# Substitutions in a minibinder for the toxin RelE

The target is the addiction module toxin RelE from the Parcubacteria group.

Target sequence: MRKIFPTGTFCRDVKRIVRRKRDISALYEIIEYLRIGKDIRLTSRPHKLQGKYEGCWECHIESDWILVWEYEDGGIVLARTGSHADLFE

Starting binder: MEITRLDIVPEYEDEEIEPSEDEDRIDSELVFRVSLADGRSALVSAEDEGDDVFAVFAFSDADGNFLPGEVRSGRLTRRELRQFRRLYREARR

In silico complex, binder last:
């Protein structure tokens, strides 16, 4: 079981998603899986990022909704969440 | 819920954010850390709509463990709004 460290940017990203009326329960289900070490490969297609978010991982919450995190000594840092456009444009 | 402390925090350690000049309007670009009377804390992102404030609270327990199932989103109650505005003004000084 790992500690989870949300960032301020992640918190603002969540606010944007809630304001767009998306159901954040799907996001928090995946975060819980990361916390307890449950395998998400078949449901969320996690993979490592390159470029801007080198060293981070991403997975898919829903079709246009991704979660970006980084493994750190002592846990997981939640970096960003939202659409590809929100995070990379 | 009873908020006892509010701090304006940088999103990343290497980022500096200057609050707006309007002390009465919560700046939506800021992120806050609040302490609660029950010993929990939260990271908070807020949108000040004038009459109301919409906020997301990402709670952590007293040991600093993030509680994903206890995220709160929605409009602050009148009491919470008064607390938040007072503490925000104090943090701006």
């Amino acid at each position: 079981m790992r500690k989870i460290f949300p960032t301020g940017t992640f918190c603002r990203d969540v606010k944007r998603i809630v304001r767009r009326k998306r159901d954040i329960s799907a996001l928090y289900e995946i975060i819980e899986y990361l916390r307890i070490g449950k395998d998400i490969r078949l449901t969320s297609r996690p993979h490592k990022l390159q470029g801007k978010y080198e060293g981070c991982w991403e997975c898919h919450i829903e079709s246009d909704w991704i979660l970006v995190w980084e493994y750190e000594d002592g846990g997981i840092v939640l970096a960003r969440t939202g659409s590809h456009a929100d995070l990379f444009e | 819920m009873e908020i006892t402390r509010l701090d304006i925090v940088p999103e990343y350690e290497d980022e500096e954010i200057e609050p707006s000049e309007d002390e009465d309007r919560i700046d939506s670009e800021l992120v806050f850390r609040v302490s609660l009377a029950d010993g929990r804390s939260a990271l908070v992102s807020a949108e000040d709509e004038g009459d109301d404030v919409f906020a997301v609270f990402a709670f952590s327990d007293a040991d600093g463990n993030f509680l994903p199932g206890e995220v709160r989103s929605g409009r602050l109650t009148r009491r919470e709004l008064r607390q938040f505005r007072r503490l925000y003004r104090e943090a701006r000084r």

All structures and binding effects described here are computed, not measured.

## R72K

The binder's Arg72 lies in strand 5 and makes no lasting contact with the target. Does R72K render the binder less effective than the starting design, our first reference?

No, it is predicted to be equally effective. Lys72 keeps the positive charge and likewise stays clear of the target. The reference is unchanged.

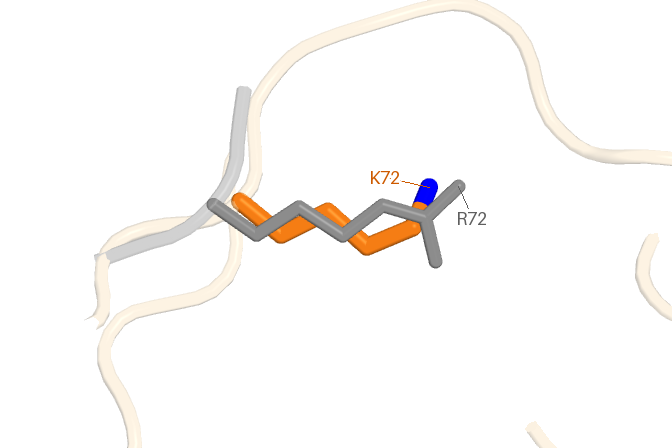
R72K, with no target residue near enough to draw; close-ups show old side chains in gray, new ones in orange and target residues in blue. Throughout, dashed lines are the polar contacts of just the one model drawn; the text follows the consensus of the predictions, so the two can differ.

## E11H and F54Y

The binder's loop residue Glu11 hydrogen-bonds to the target's Thr9 and forms a salt bridge with its Arg12. Phe54, in binder strand 4, rests against the target's Lys15, Val18 and Arg19. Do E11H and F54Y together improve or worsen binding?

They worsen predicted binding and are dropped. His11 only grazes Arg12, while Tyr54 keeps Val18 and Arg19 but leaves Lys15. Losing the acidic partner for Arg12 is a plausible cost, though either substitution could be responsible.

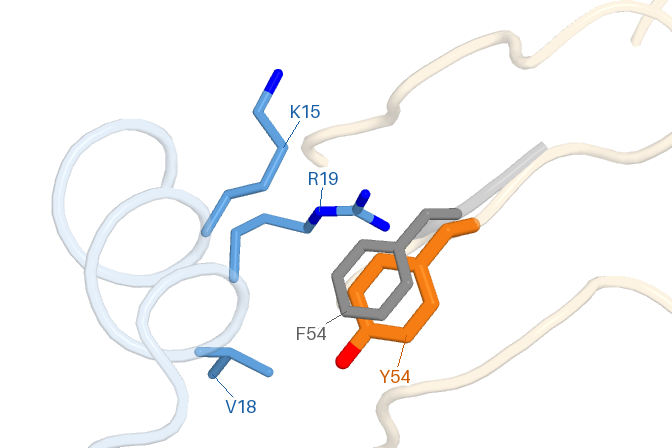
F54Y with the target's Lys15, Val18 and Arg19.

## F54Y and F66L

This candidate pairs F54Y with a change at Phe66, a binder loop residue lying against the target's Ile4 and Pro6. Do F54Y and F66L give better affinity than the reference has?

No, predicted affinity is far poorer, and the reference stays. Leu66 retains both neighbors, but Tyr54 holds only Val18. The binder shifts, and its Ser45 loses its hydrogen bond to the target's Lys15. Two losing candidates now share Tyr54, which casts suspicion on the added hydroxyl without isolating it.

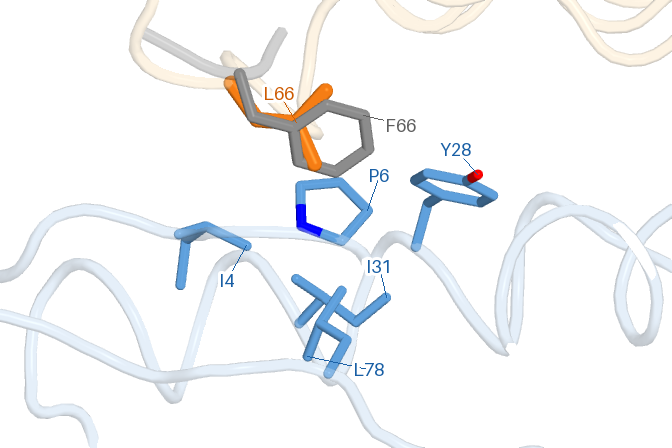
F66L with the target's Ile4, Pro6, Tyr28, Ile31 and Leu78.

## E47R and P68A

Glu47, in binder strand 3, forms a salt bridge with the target's Lys15. The binder's loop residue Pro68 sits against the target's Tyr28 and Ile31. If E47R and P68A were made, would binding suffer?

Yes, predicted binding suffers greatly, and the pair is discarded. The binder can no longer be placed reliably on the target. Arginine may repel Lys15, and removing proline may loosen the loop, but the effects cannot be separated.

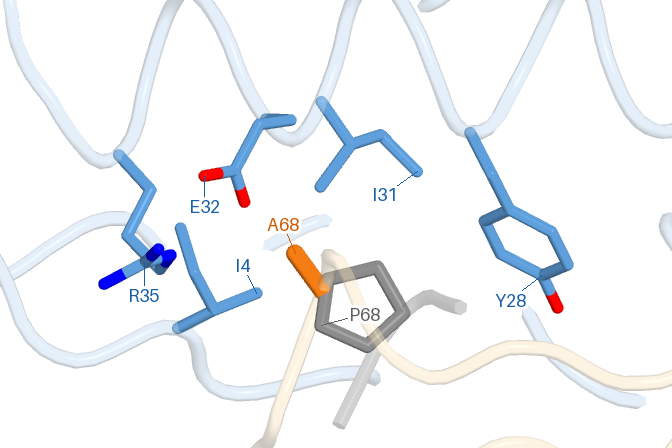
P68A with the target's Ile4, Tyr28, Ile31, Glu32 and Arg35.

## L43E and E47D

In binder strand 3, Leu43 touches the target's Pro6, and Glu47 pairs with its Lys15. What's the likely effect of L43E with E47D?

Likely no real change, so the reference stands. Glu43 only skims the target's Pro6, Gly8 and Cys11, while Asp47 forms salt bridges with both Lys15 and Arg19. Better charge pairing may offset lost hydrophobic contact, or both effects may be small.

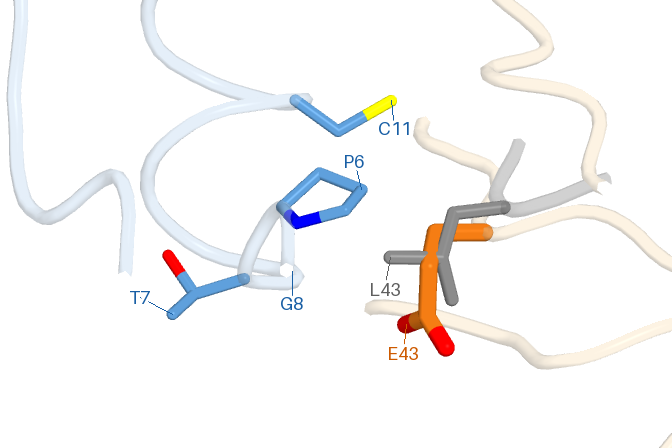
L43E with the target's Pro6, Thr7, Gly8 and Cys11.

## A58L and S60A

Ala58 and Ser60, in binder strand 4, have no consistent contact with the target. True or false: A58L with S60A makes a weaker binder.

False, it is predicted to be stronger and becomes the reference. Leu58 reaches the target's Phe10 and Cys11, while Ala60 still touches nothing. The binder's Leu43 also gains Cys11, although its Pro68 and Ser73 lose contacts. Leucine probably fills hydrophobic space that alanine cannot, but it is not tested alone.

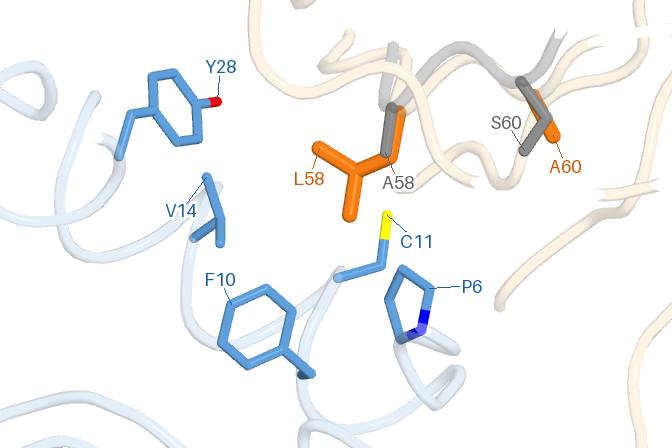
A58L and S60A with the target's Pro6, Phe10, Cys11, Val14 and Tyr28.

## V56K

Val56, in binder strand 4, nestles against the target's Lys15 and Val18. Does V56K render the binder less effective?

Yes, far less effective in the prediction, which yields no dependable arrangement of the complex. Lysine probably brings too much length and a positive charge into a snug site near the target's Lys15 and Arg19. Val56 stays.

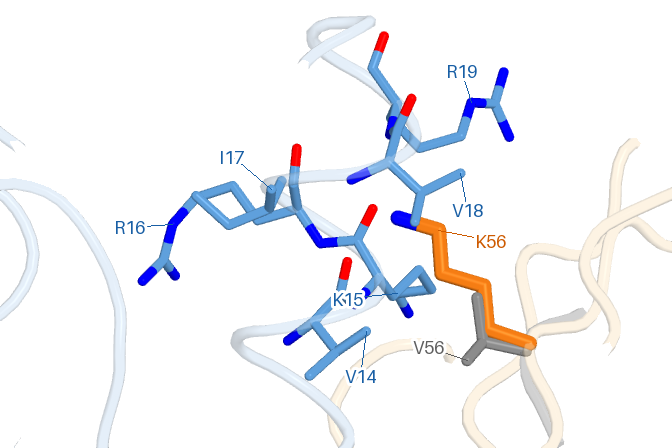
V56K laid onto the reference's pose, with the target's Val14, Lys15, Arg16, Ile17, Val18 and Arg19.

## V71T

Val71, in binder strand 5, contacts the target's Ile24 and Tyr28. Can you tell whether V71T improves or worsens binding?

It improves predicted binding and joins the reference. Thr71 gives up Ile24 but stays against Tyr28 and hydrogen-bonds to it. Threonine has roughly valine's shape plus a hydroxyl, which seems to suit this partly polar neighbor.

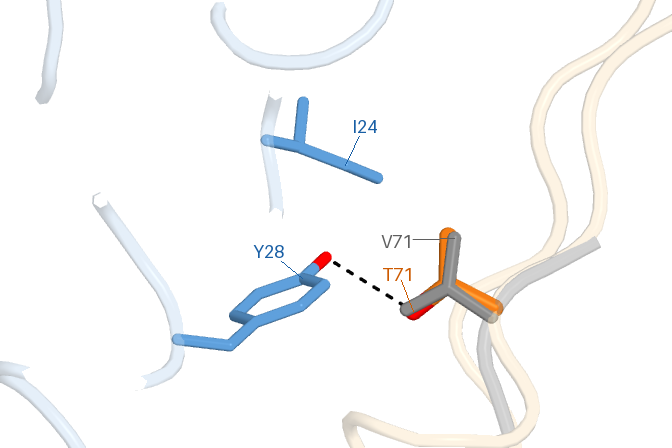
V71T with the target's Ile24 and Tyr28.

## Y12D and E47D

In this reference, the binder's loop residue Tyr12 has no stable contact, and Glu47 only brushes the target's Lys15 and Arg19. Do Y12D and E47D give better affinity?

No, predicted affinity is about equal, and neither is kept. Asp12 stays off the target, while Asp47 again bridges Lys15 and Arg19. Either acid appears acceptable at position 47.

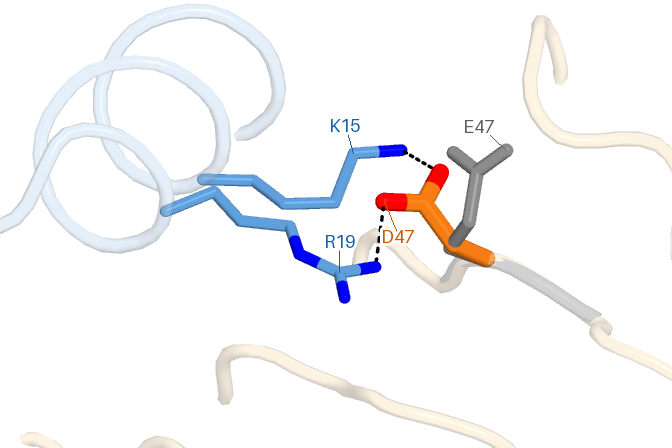
E47D with the target's Lys15 and Arg19.

## F66L and G69D

The binder's Phe66 now lies against the target's Ile4, Pro6 and Tyr28, while Gly69, in the same loop, makes no steady contact. If F66L and G69D were made, would binding suffer?

No, predicted binding actually improves, making this the reference. Leu66 keeps those neighbors and adds the target's Ile31. It also forms a backbone-to-backbone hydrogen bond with Ile4 and a backbone hydrogen bond to Arg35. Asp69 hardly reaches Tyr28, and the binder's Leu58 gains the target's Val14.

The smaller leucine may let the loop settle closer. Its earlier loss, alongside F54Y, may therefore reflect that partner or the different background.

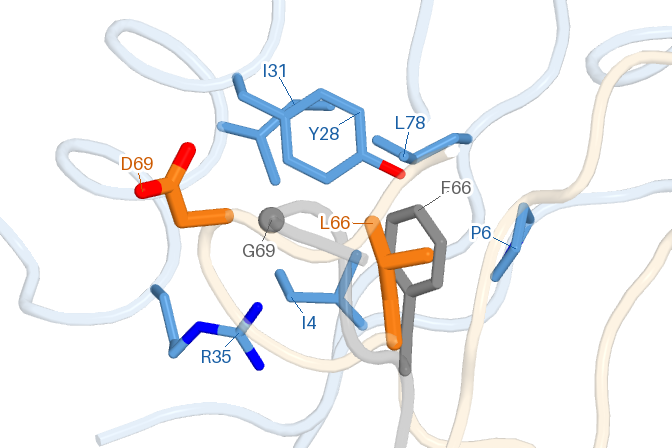
F66L and G69D with the target's Ile4, Pro6, Tyr28, Ile31, Arg35 and Leu78.

## E15D

The binder's Glu15 sits in a loop without a lasting target contact. What's the likely effect of E15D?

Likely no real change, and it is not adopted. Asp15 keeps the charge and is equally uninvolved. The binder's Glu47 gains a salt bridge to the target's Arg19, with no evident benefit.

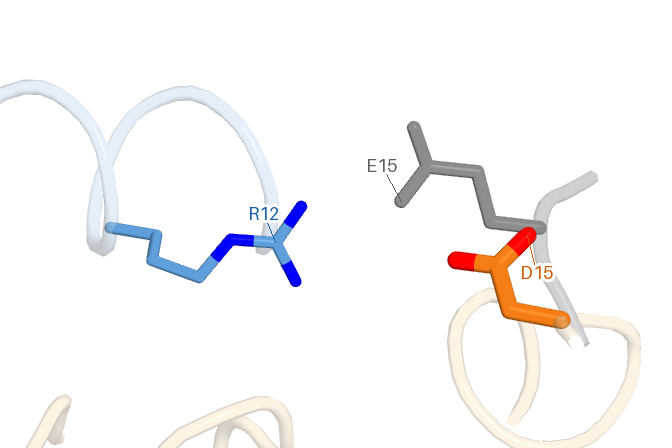
E15D with the target's Arg12.

## E47P and E49L

The binder's Glu47 and nearby loop residue Glu49 form salt bridges with the target's Lys15 and Arg19, respectively. True or false: E47P with E49L makes a weaker binder.

True, it is predicted to be weaker and is set aside. Neither new residue holds the target. The binder's Ser28 and Ser45 also lose hydrogen bonds to Lys15, and its Glu11 loses one to the target's Thr9. Removing both acids probably hurts, and proline may distort the strand.

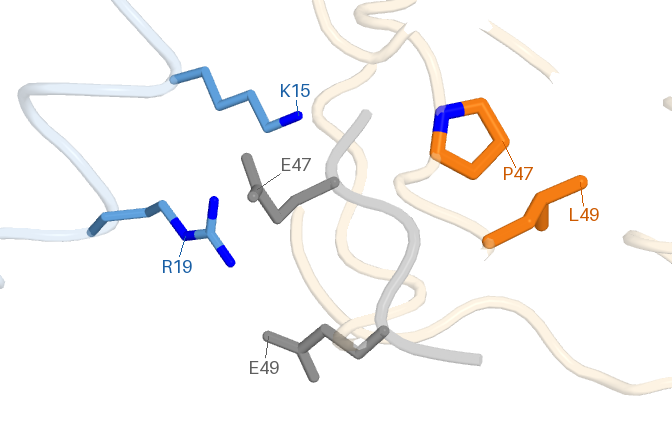
E47P and E49L with the target's Lys15 and Arg19.

## Y12S and D69G

The binder's Tyr12 now rests on the target's Thr7 and Ala79, and Asp69 grazes the target's Tyr28. Do Y12S and D69G render the binder less effective?

No, it is predicted to be equally effective, and the reference holds. Ser12 loses contact, while Gly69 still grazes Tyr28. Since Asp69 seems dispensable, Leu66 is the likelier source of their shared gain.

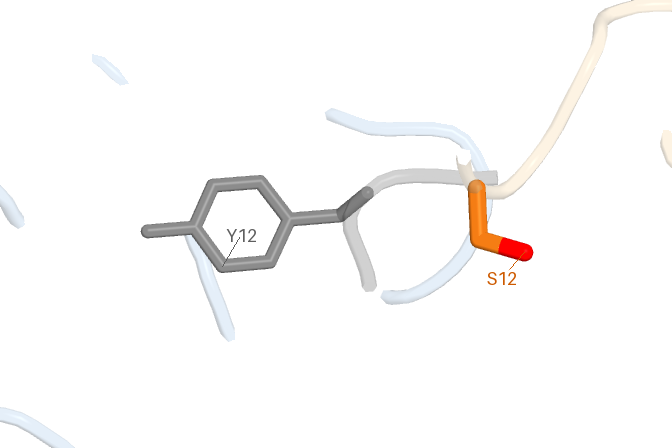
Y12S, with the old binder laid onto the new pose and no target residue near enough to draw.

## S45A and E49Q

Ser45, in binder strand 3, touches the target's Cys11 and Lys15 and hydrogen-bonds to the latter. Glu49 pairs with the target's Arg19. Do S45A and E49Q improve or worsen binding?

Neither; the prediction looks neutral, and they are not kept. Ala45 lacks the hydrogen bond but fits against the target's Cys11, Arg12 and Lys15, while Gln49 scarcely meets Arg19. Both polar interactions seem expendable here, perhaps because Glu47 remains.

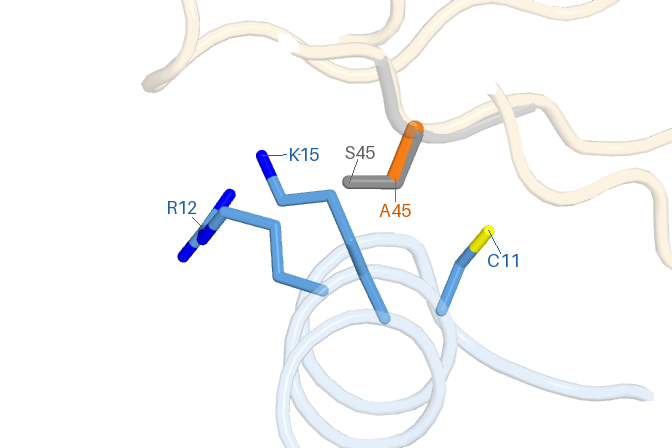
S45A with the target's Cys11, Arg12 and Lys15.

## Y12V

The binder's Tyr12 contacts the target's Thr7 and Ala79. Does Y12V give better affinity than the reference has?

No, predicted affinity is about equal, so Tyr12 remains. Val12 just brushes the target's Thr9, and the binder's Glu11 loses a hydrogen bond to that residue. As with aspartate and serine, the result suggests that position 12 contributes little.

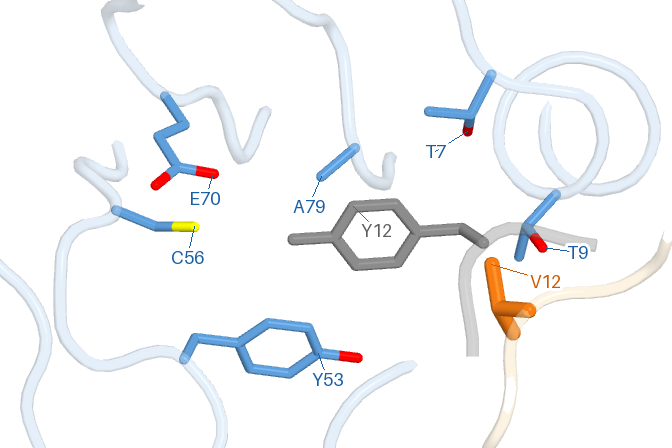
Y12V with the target's Thr7, Thr9, Tyr53, Cys56, Glu70 and Ala79.

## V44L

Val44, in binder strand 3, makes only glancing contact with the target's Cys11. If V44L were made, would binding suffer?

Yes, predicted binding suffers, and Val44 is retained. Leu44 makes the same faint contact, so the interface does not explain the loss. Valine may simply suit the strand better.

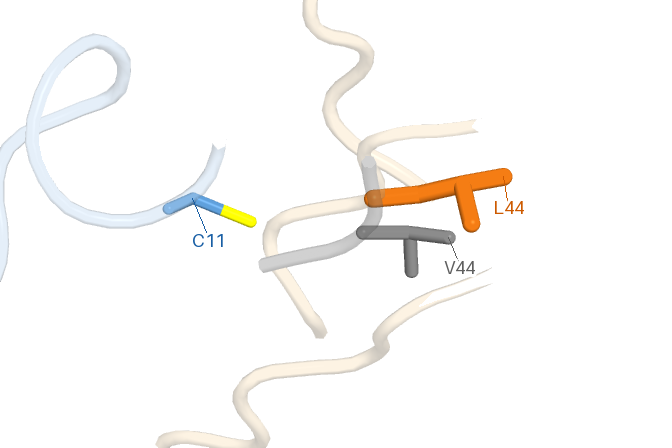
V44L with the target's Cys11.

## What the predictions favor

The best design carries A58L, S60A, F66L, G69D and V71T. It is predicted to bind far better than the start, with a confidently modelled interface.

Final binder: MEITRLDIVPEYEDEEIEPSEDEDRIDSELVFRVSLADGRSALVSAEDEGDDVFAVFLFADADGNLLPDETRSGRLTRRELRQFRRLYREARR

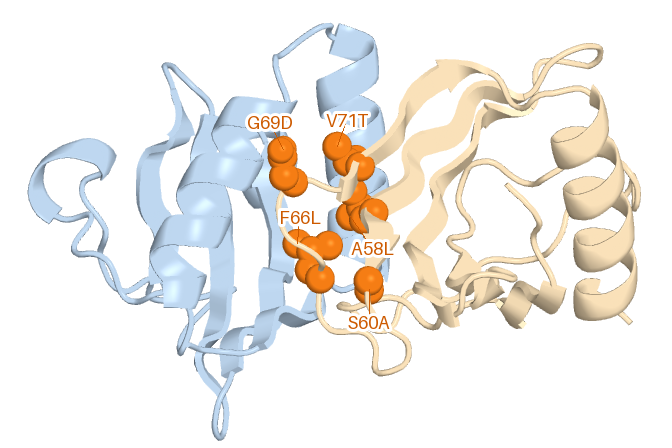
The final complex, with the target in pale blue, the binder in pale orange and side chains that differ from the start as orange spheres.

The predictions favor hydrophobic binder residues along the target helix spanning Phe10 to Arg19: Leu58 against Phe10, Cys11 and Val14, Val56 against Lys15 and Val18, and Phe54 against Val18 and Arg19. Beside this helix, the binder's Leu66 covers the target's Ile4, Pro6, Tyr28 and Ile31 and adds backbone hydrogen bonds. Threonine is preferred to valine at binder position 71, although its hydrogen bond to Tyr28 is absent from the final model.

The target's Arg12, Lys15 and Arg19 appear to want acidic partners, supplied by the binder's Glu11, Glu47 and Glu49. Aspartate serves at 47, and glutamine is tolerated at 49. Serine or alanine fits binder position 45, while 12, 15, 69 and 72 accept the alternatives tried.

Avoid lysine at binder position 56, leucine at 44, and removing both acids at 47 and 49. Tyr54, His11, Arg47 and Ala68 also deserve caution, though each appears only in paired substitutions with poorer predicted binding.